# Fitting a nanobody to an acetyltransferase domain

How do you bind a surface that mixes charged side chains, aromatic rings and exposed backbone? Each polar group a binder covers gives up water and needs a partner in return, while nonpolar patches call for a close fit. That is the problem posed by our target, an N-acetyltransferase domain-containing protein.

Here is the target: MASDYCLLMRRDLTGDLPSGAWPEAFTLERYRPELAEAVHGLMHLGYQDGGGRVPALDSWRQHFESDAEYDPQLCLVARDAEGVVGVVQAWTSAYIKDLVVHPRARGQGLGRALLLQAFEIFRQRREAFVDLRVLEDNQRARGLYESVGMQVIRREQVPQATHST

And here is the starting nanobody: QVQLVESGGGLVQAGGSLRLSCAASGFDLSGFNTNWFRRAPGKEREFVAAIKASRGAIFYTDSVQGRFTISRDHAKNTVSLQMNSLRPEDTAVYYCAATFVAIHGDITYWGQGTRVTVSA

Computed backbone of the complex, before any changes:
């Protein structure tokens, strides 16, 4: 059963951030439109676990790149030897819109490393905090966010999708 | 029932003003990123303005900056777009969209649109 509640989680950026070296198995780069197909494929895999939907590539790319808060320097992409395996998409208002780690790259600290990179970028941009929302039932993701010092600041009811009838 | 309903469109001469309203029923707009989009005849839908749920950040496309003002009224559960100094190129159907954004899950509600015609 999908959760009826969502947690708004916040990381305070005004103090010390958790430390962590970037994992040697992965390379980090900023999003470029040439990466759209690979990142879209990864998003598709991530959404199979979460319950949302990923539109077809052209529609997805337009929404991703045309959002008012789009900034490719806030979209971090991780690669292993076989290709793109991680992405964190953040918006200029210091909001993490999405975070996906490929199943083959899980358990290697990549999600944590991506979050720490995003926190540092926002701290350098002089943001006081960074937020995200996560479904209450997603225990694995919550554990990750808590491990990097994010705290729940509000519990919100998840809106229900409307039928197109 | 969940609905988003736009109102306030109409015919106006260049240089005039209109105020669009987007009213939500069946859900609370306070947790949503609310956007105005528009679609001119024969063109793709384009972004106009947004007010974000987190922190209330406001954004405008360049062509409307300084002329349009987006605002939210929590008590009325509405988002409005005040459109001043209107130009013929602002002629379009204007749509309100509200998106709840969460990791691996977005839900978007769309309004039906309201027509704005700006005559020379």
């Amino acid at each position: 059963m999908a959760s009826d509640y969502c947690l708004l989680m916040r990381r305070d950026l005004t103090g010390d951030l958790p430390s962590g070296a970037w994992p040697e198995a992965f390379t980090l780069e900023r999003y470029r439109p040439e990466l759209a197909e690979a990142v879209h494929g990864l998003m598709h895999l991530g959404y199979q676990d979460g319950g949302g939907r990923v539109p077809a590539l052209d529609s997805w790319r337009q929404h991703f790149e045309s959002d008012a808060e789009y900034d490719p320097q806030l979209c971090l992409v991780a690669r292993d030897a076989e290709g793109v395996v991680g992405v964190v998409q953040a918006w200029t208002s210091a909001y993490i819109k999405d975070l996906v780690v490929h199943p083959r790259a899980r358990g290697q600290g990549l999600g944590r490393a991506l979050l720490l990179q995003a926190f540092e970028i926002f701290r350098q941009r002089r943001e006081a905090f960074v937020d995200l929302r996560v479904l209450e039932d997603n225990q694995r993701a919550r554990g990750l966010y808590e491990s990097v010092g994010m705290q729940v600041i509000r519990r919100e009811q998840v809106p229900q999708a409307t039928h197109s009838t | 029932q969940v609905q988003l309903v736009e109102s306030g469109g109409g015919l106006v001469q260049a240089g005039g003003s209109l105020r669009l309203s987007c009213a939500a029923s069946g859900f609370d707009l306070s947790g949503f990123n609310t956007n105005w989009f528009r679609r001119a005849p024969g063109k793709e839908r384009e972004f106009v303005a947004a007010i974000k749920a987190s922190r209330g950040a406001i954004f405008y496309t360049d062509s409307v900056q300084g002329r349009f003002t987006i605002s939210r009224d929590h008590a009325k559960n509405t988002v409005s777009l005040q459109m001043n100094s209107l130009r013929p190129e602002d002629t379009a159907v204007y749509y309100c969209a509200a998106t709840f954004v969460a990791i691996h899950g977005d839900i978007t509600y769309w309004g039906q649109g309201t027509r704005v015609t700006v005559s020379a």

Every structure and outcome we discuss is computed, with nothing measured at the bench. Numbering runs sequentially along each chain, without an antibody scheme. Replacements are always in the binder, and we compare each candidate with the parent sequence, the best design so far.

## CDR3 and the target's backbone

We begin with Phe32 to Tyr and Ile103 to Tyr, and predicted affinity decreases. In CDR1, either ring at 32 rests on target Pro159. In CDR3, Ile103 lies against target Asp98 and shares a backbone hydrogen bond with Arg133. Tyrosine trades these for contacts with target Leu99, and the binder's His104 loses its own bond to that residue. The bulkier ring may displace the loop, though it is not tested alone.

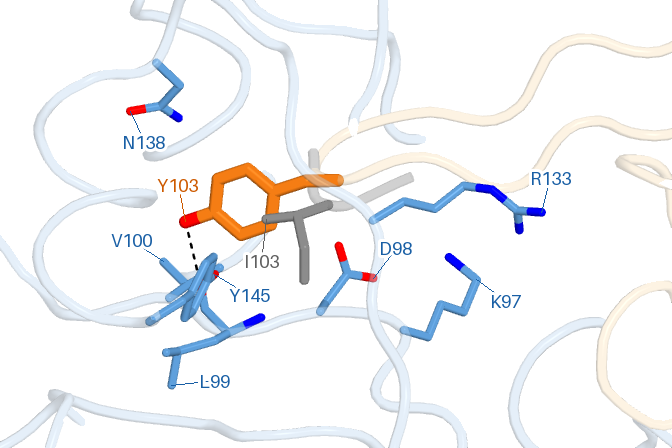
Ile103 to Tyr, with the old side chain gray, the new one orange, and target residues including Asp98, Leu99 and Arg133 blue. Here and below, any dashes link polar atoms that lie close in one sampled model; only those that persist from model to model count as bonds in the text.

Asn33 to Asp with His104 to Asn is predicted to be neutral. Position 33, in CDR1, only grazes target Trp91 either way. Asn104 gives up histidine's contacts with target Gly46, Gly52 and Leu99, but stays against Tyr47 and hydrogen-bonds to Asp98, perhaps an even exchange.

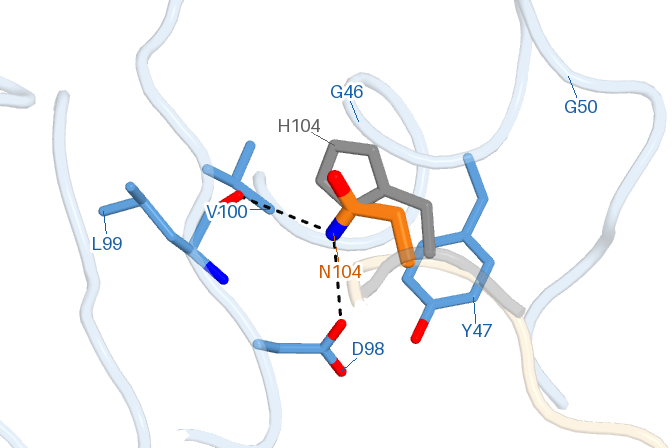
His104 to Asn, beside target Gly46, Tyr47, Asp98 and Leu99.

## CDR2 and the acidic loops

Pair Phe32 to Leu with Arg55 to Lys, and the calculation shows little change. Leucine still covers target Pro159. In CDR2, lysine preserves arginine's salt bridge to target Glu127 and its backbone bond to Ser93, although the bond to Phe129 goes.

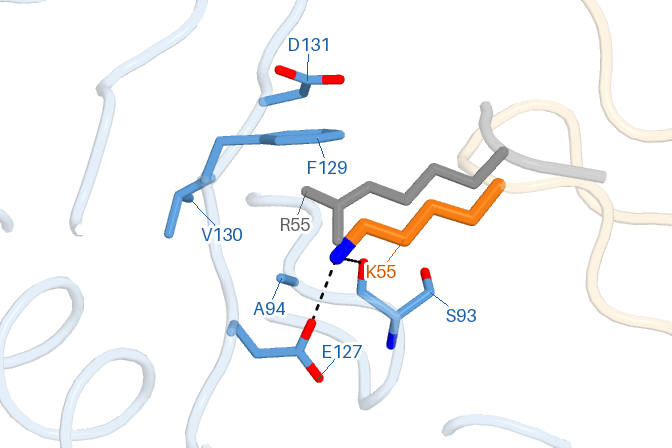
Arg55 to Lys, near target Ser93, Glu127 and Phe129.

The next candidate combines Arg55 to Lys with Gly105 to Leu, for a predicted gain. Lys55 keeps the salt bridge to target Glu127 and the contacts with Phe129. In CDR3, Gly105 skims target Tyr47 and Gly52, whereas leucine brushes Tyr47, Leu135 and Val158. Added nonpolar surface could help, but such light contacts explain little, and neither replacement is isolated. Both enter the parent sequence.

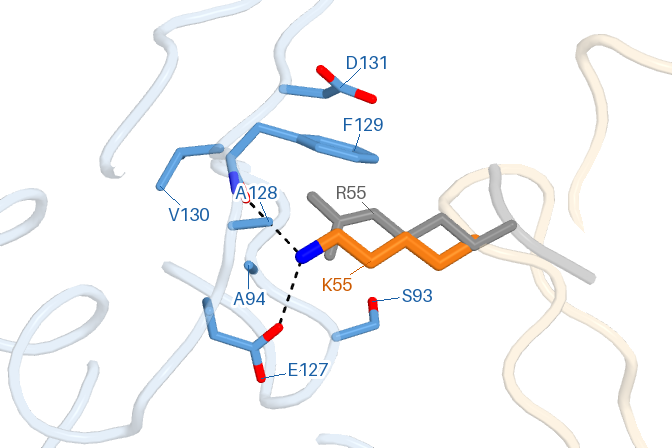
Arg55 to Lys, with target Ser93, Glu127, Phe129 and Asp131.

With Lys52 to Arg alone, predicted affinity increases, and we carry the arginine forward. Either residue at this CDR2 position forms salt bridges with target Asp67 and Glu69, so the contacts do not distinguish them. Arginine's broad, flat charged group may simply span two carboxylates more comfortably.

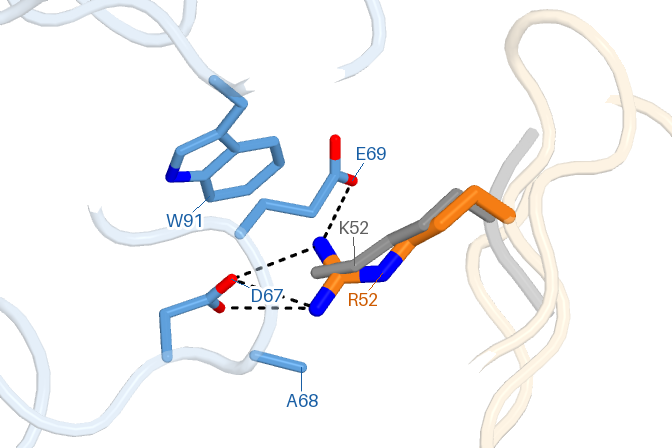
Lys52 to Arg, beside target Asp67, Ala68, Glu69 and Trp91.

## Around the rim of the site

In CDR1, Ser30 to Asn with Gly31 to Arg leaves predicted affinity about level. Position 30 has no lasting partner either way. Where glycine hardly reaches the target, Arg31 forms a salt bridge with Glu156 but also approaches the target's Arg154. Attraction and repulsion plausibly cancel.

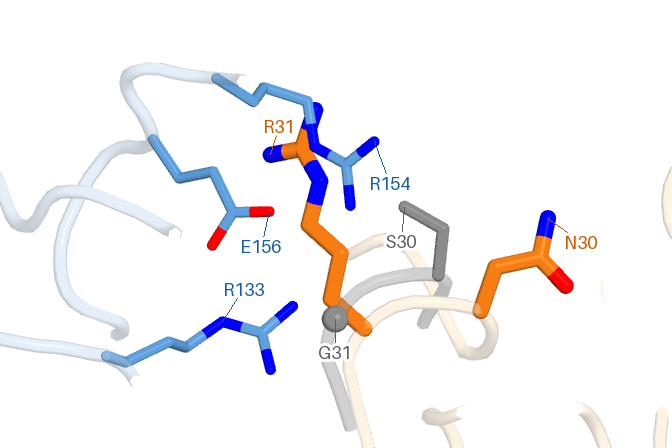
Ser30 to Asn and Gly31 to Arg, with target Arg133, Arg154 and Glu156.

Arg52 to Thr together with Leu105 to Gly brings a large predicted loss. Threonine, short and uncharged, forfeits the salt bridges to target Asp67 and Glu69. Glycine removes the side chain that, in this parent sequence, leans on target Leu135. Two loops lose contacts at once, so we cannot apportion the cost.

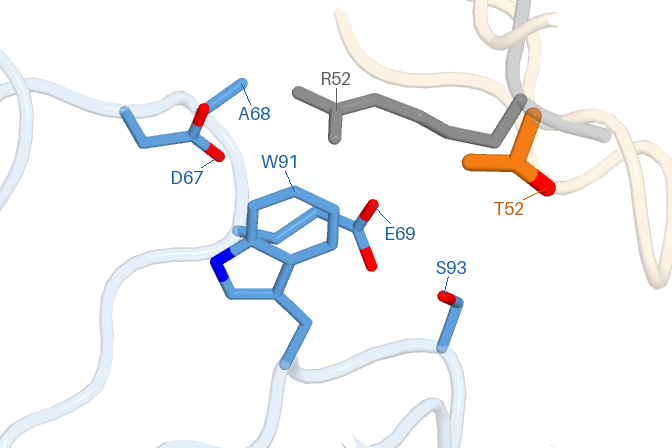
Arg52 to Thr, near target Asp67, Glu69 and Ser93.

Gly31 to Leu by itself is neutral in the calculation. Leucine settles against target Glu156, which glycine only skims, but the binder's Ser54 slips away from target Tyr95. An extra contact need not improve the whole interface.

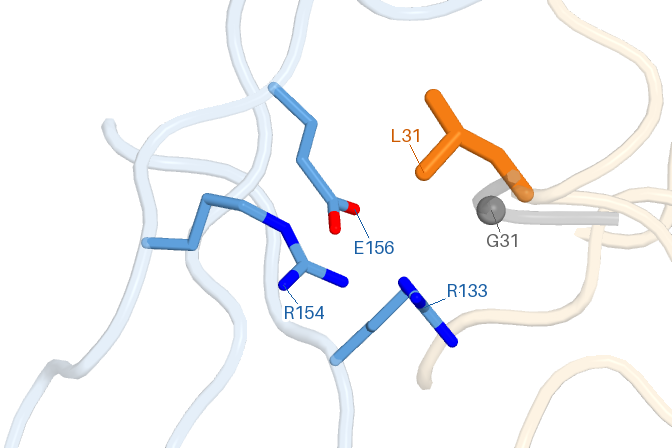
Gly31 to Leu, beside target Arg133, Arg154 and Glu156.

In CDR3, Ile107 to Leu makes no appreciable predicted difference. Moving the side chain's branch loosens its contact with target Pro159. The binder's Phe100 also leaves that proline, and its Tyr109 loses a bond to target Gln160. Binder Phe27 moves onto the proline, which may compensate.

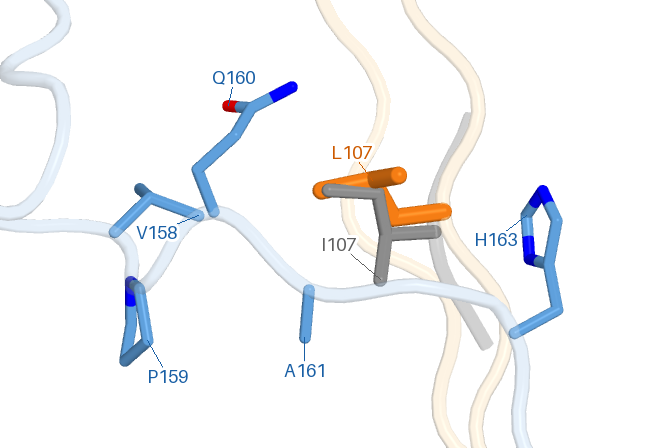
Ile107 to Leu, along target Val158, Pro159 and Gln160.

## CDR2 and the neighbouring strands

Arg52 to Gly is disfavored by the calculation. With no side chain, the position loses its salt bridges to target Asp67 and Glu69, and binder Ser54 comes off target Tyr95. This single replacement suggests that the charge pairing matters, although glycine's flexibility could also contribute.

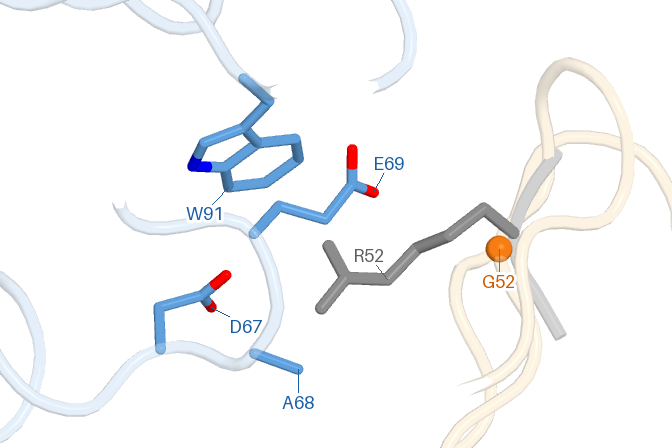
Arg52 to Gly, with target Asp67, Ala68 and Glu69.

Lys55 to Phe is predicted to be strongly deleterious. The ring still meets target Phe129, but it cannot pair with Glu127 or donate hydrogen bonds to the backbone of Ser93 and Phe129. Since lysine and arginine both serve here, we infer that the site prefers a positively charged donor.

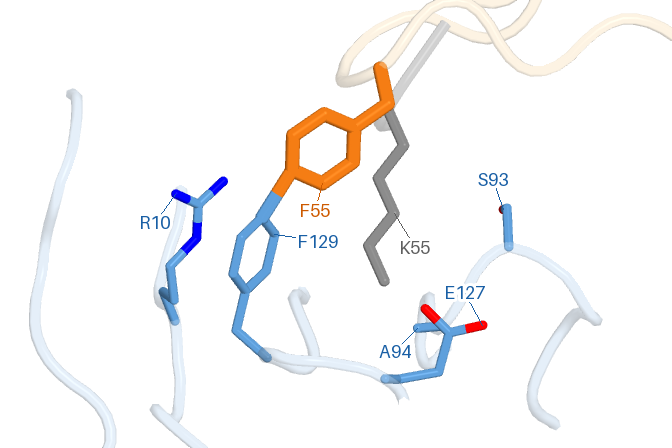
Lys55 to Phe, among target Ser93, Glu127 and Phe129.

Gly31 to Leu with Ser54 to Pro is predicted to be beneficial, and both join the parent sequence. Ser54 rests on target Tyr95, while proline also reaches Leu8 and Asp131. Leu31 lies against target Glu156 and bonds through its backbone to Arg133, and binder Arg52 gains contact with target Trp91. Because Leu31 alone is neutral, proline appears to make the difference, at least alongside that leucine. Its ring may both fill space and stiffen CDR2.

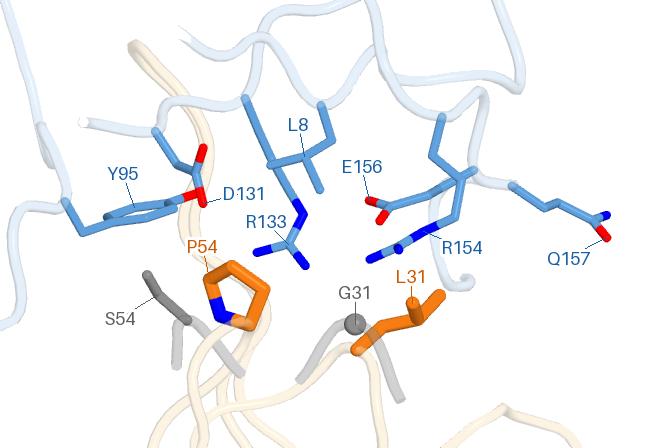
Ser54 to Pro and Gly31 to Leu, with target Leu8, Tyr95, Asp131, Arg133 and Glu156.

Further along CDR2, Ala57 to Tyr leaves the prediction essentially unchanged. Alanine scarcely reaches target Ser93, whereas tyrosine covers it and hydrogen-bonds to Glu127. Meanwhile, binder Arg52 loses target Trp91, possibly offsetting the new contacts.

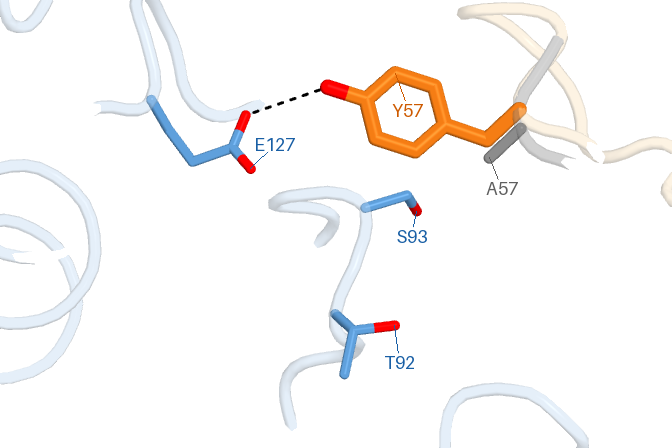
Ala57 to Tyr, beside target Thr92, Ser93 and Glu127.

## The flanks of CDR3

Phe32 to Leu plus Ile107 to Leu is neither favored nor disfavored by the calculation. Both positions ease away from target Pro159, and binder Leu31 loses its backbone bond. However, the binder's Phe27, Phe100 and Tyr109 pick up target Pro159, Val158 and Thr162, respectively. This edge seems to accept several packing arrangements.

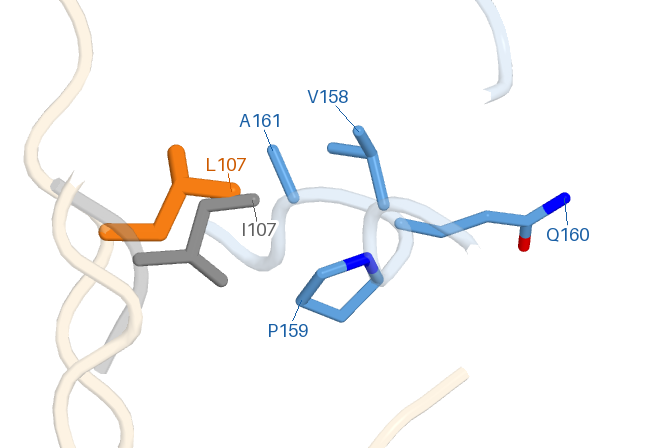
Ile107 to Leu, near target Val158, Pro159 and Ala161.

For Pro54 to Ser with His104 to Asn, we see a predicted loss. Serine keeps target Tyr95 but surrenders Leu8 and Asp131. Asn104 exchanges histidine's bonds to the backbone of target Gly46 and Leu99 for a side-chain bond to Asp98. Removing proline is the likelier cause, since the earlier candidate with Leu31 and Ser54 also falls short of this parent sequence.

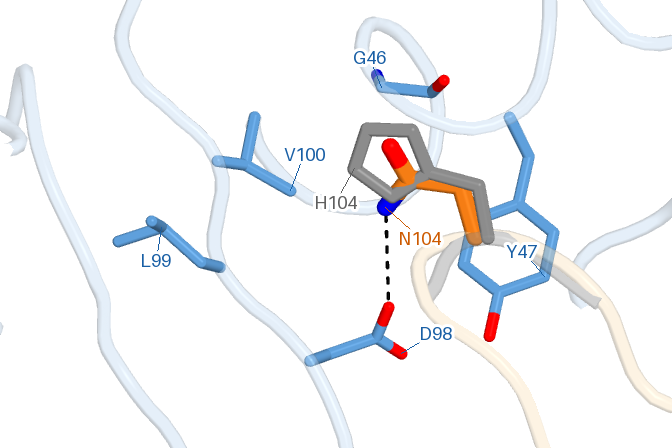
His104 to Asn, with target Gly46, Tyr47, Asp98 and Leu99.

His104 to Ala, on its own, is predicted to be neutral. Alanine loses the bonds to target Gly46 and Leu99, yet still touches Tyr47 and keeps the backbone bond to Asp98. Perhaps histidine's hydrogen bonds only repay the cost of taking its ring out of water.

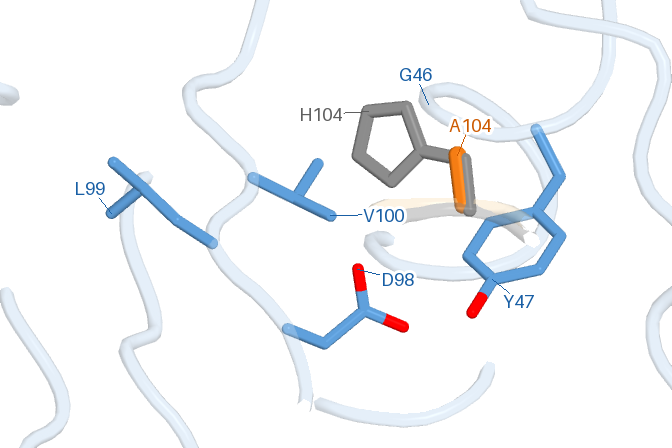
His104 to Ala, beside target Gly46, Tyr47, Asp98 and Leu99.

## The whole interface

The best candidate overall carries Gly31 to Leu, Lys52 to Arg, Ser54 to Pro, Arg55 to Lys and Gly105 to Leu. The calculation ranks it far above the start and models its interface with confidence.

Here is its sequence: QVQLVESGGGLVQAGGSLRLSCAASGFDLSLFNTNWFRRAPGKEREFVAAIRAPKGAIFYTDSVQGRFTISRDHAKNTVSLQMNSLRPEDTAVYYCAATFVAIHLDITYWGQGTRVTVSA

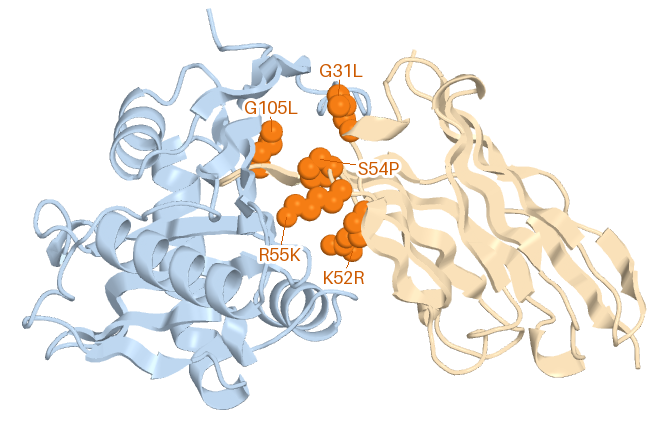
The final complex, with the target pale blue, the binder pale orange, and side chains that differ from the start as orange spheres.

So what does this target want? In CDR2, the predictions favor long, positive side chains: arginine at 52 for target Asp67 and Glu69, and lysine or arginine at 55 for target Glu127 and the nearby backbone. Between them, they favor proline at 54 against target Leu8, Tyr95 and Asp131, tested only alongside Leu31.

In CDR3, the favored design keeps Ile103 paired with the backbone of target Arg133 and places Leu105 near target Leu135. The binder's Phe100 and Val101 supply nonpolar packing, and its Asp106 pairs with target Lys97, though none of these three is varied. Binder positions 32, 57, 104 and 107 appear more forgiving.

The predictions argue against removing the positive charge at 52 or 55 and, less certainly because the replacements come in pairs, against tyrosine at 103 or glycine at 105. They favor matching the target's acidic loops with positive charge while preserving CDR3's backbone hydrogen bonds.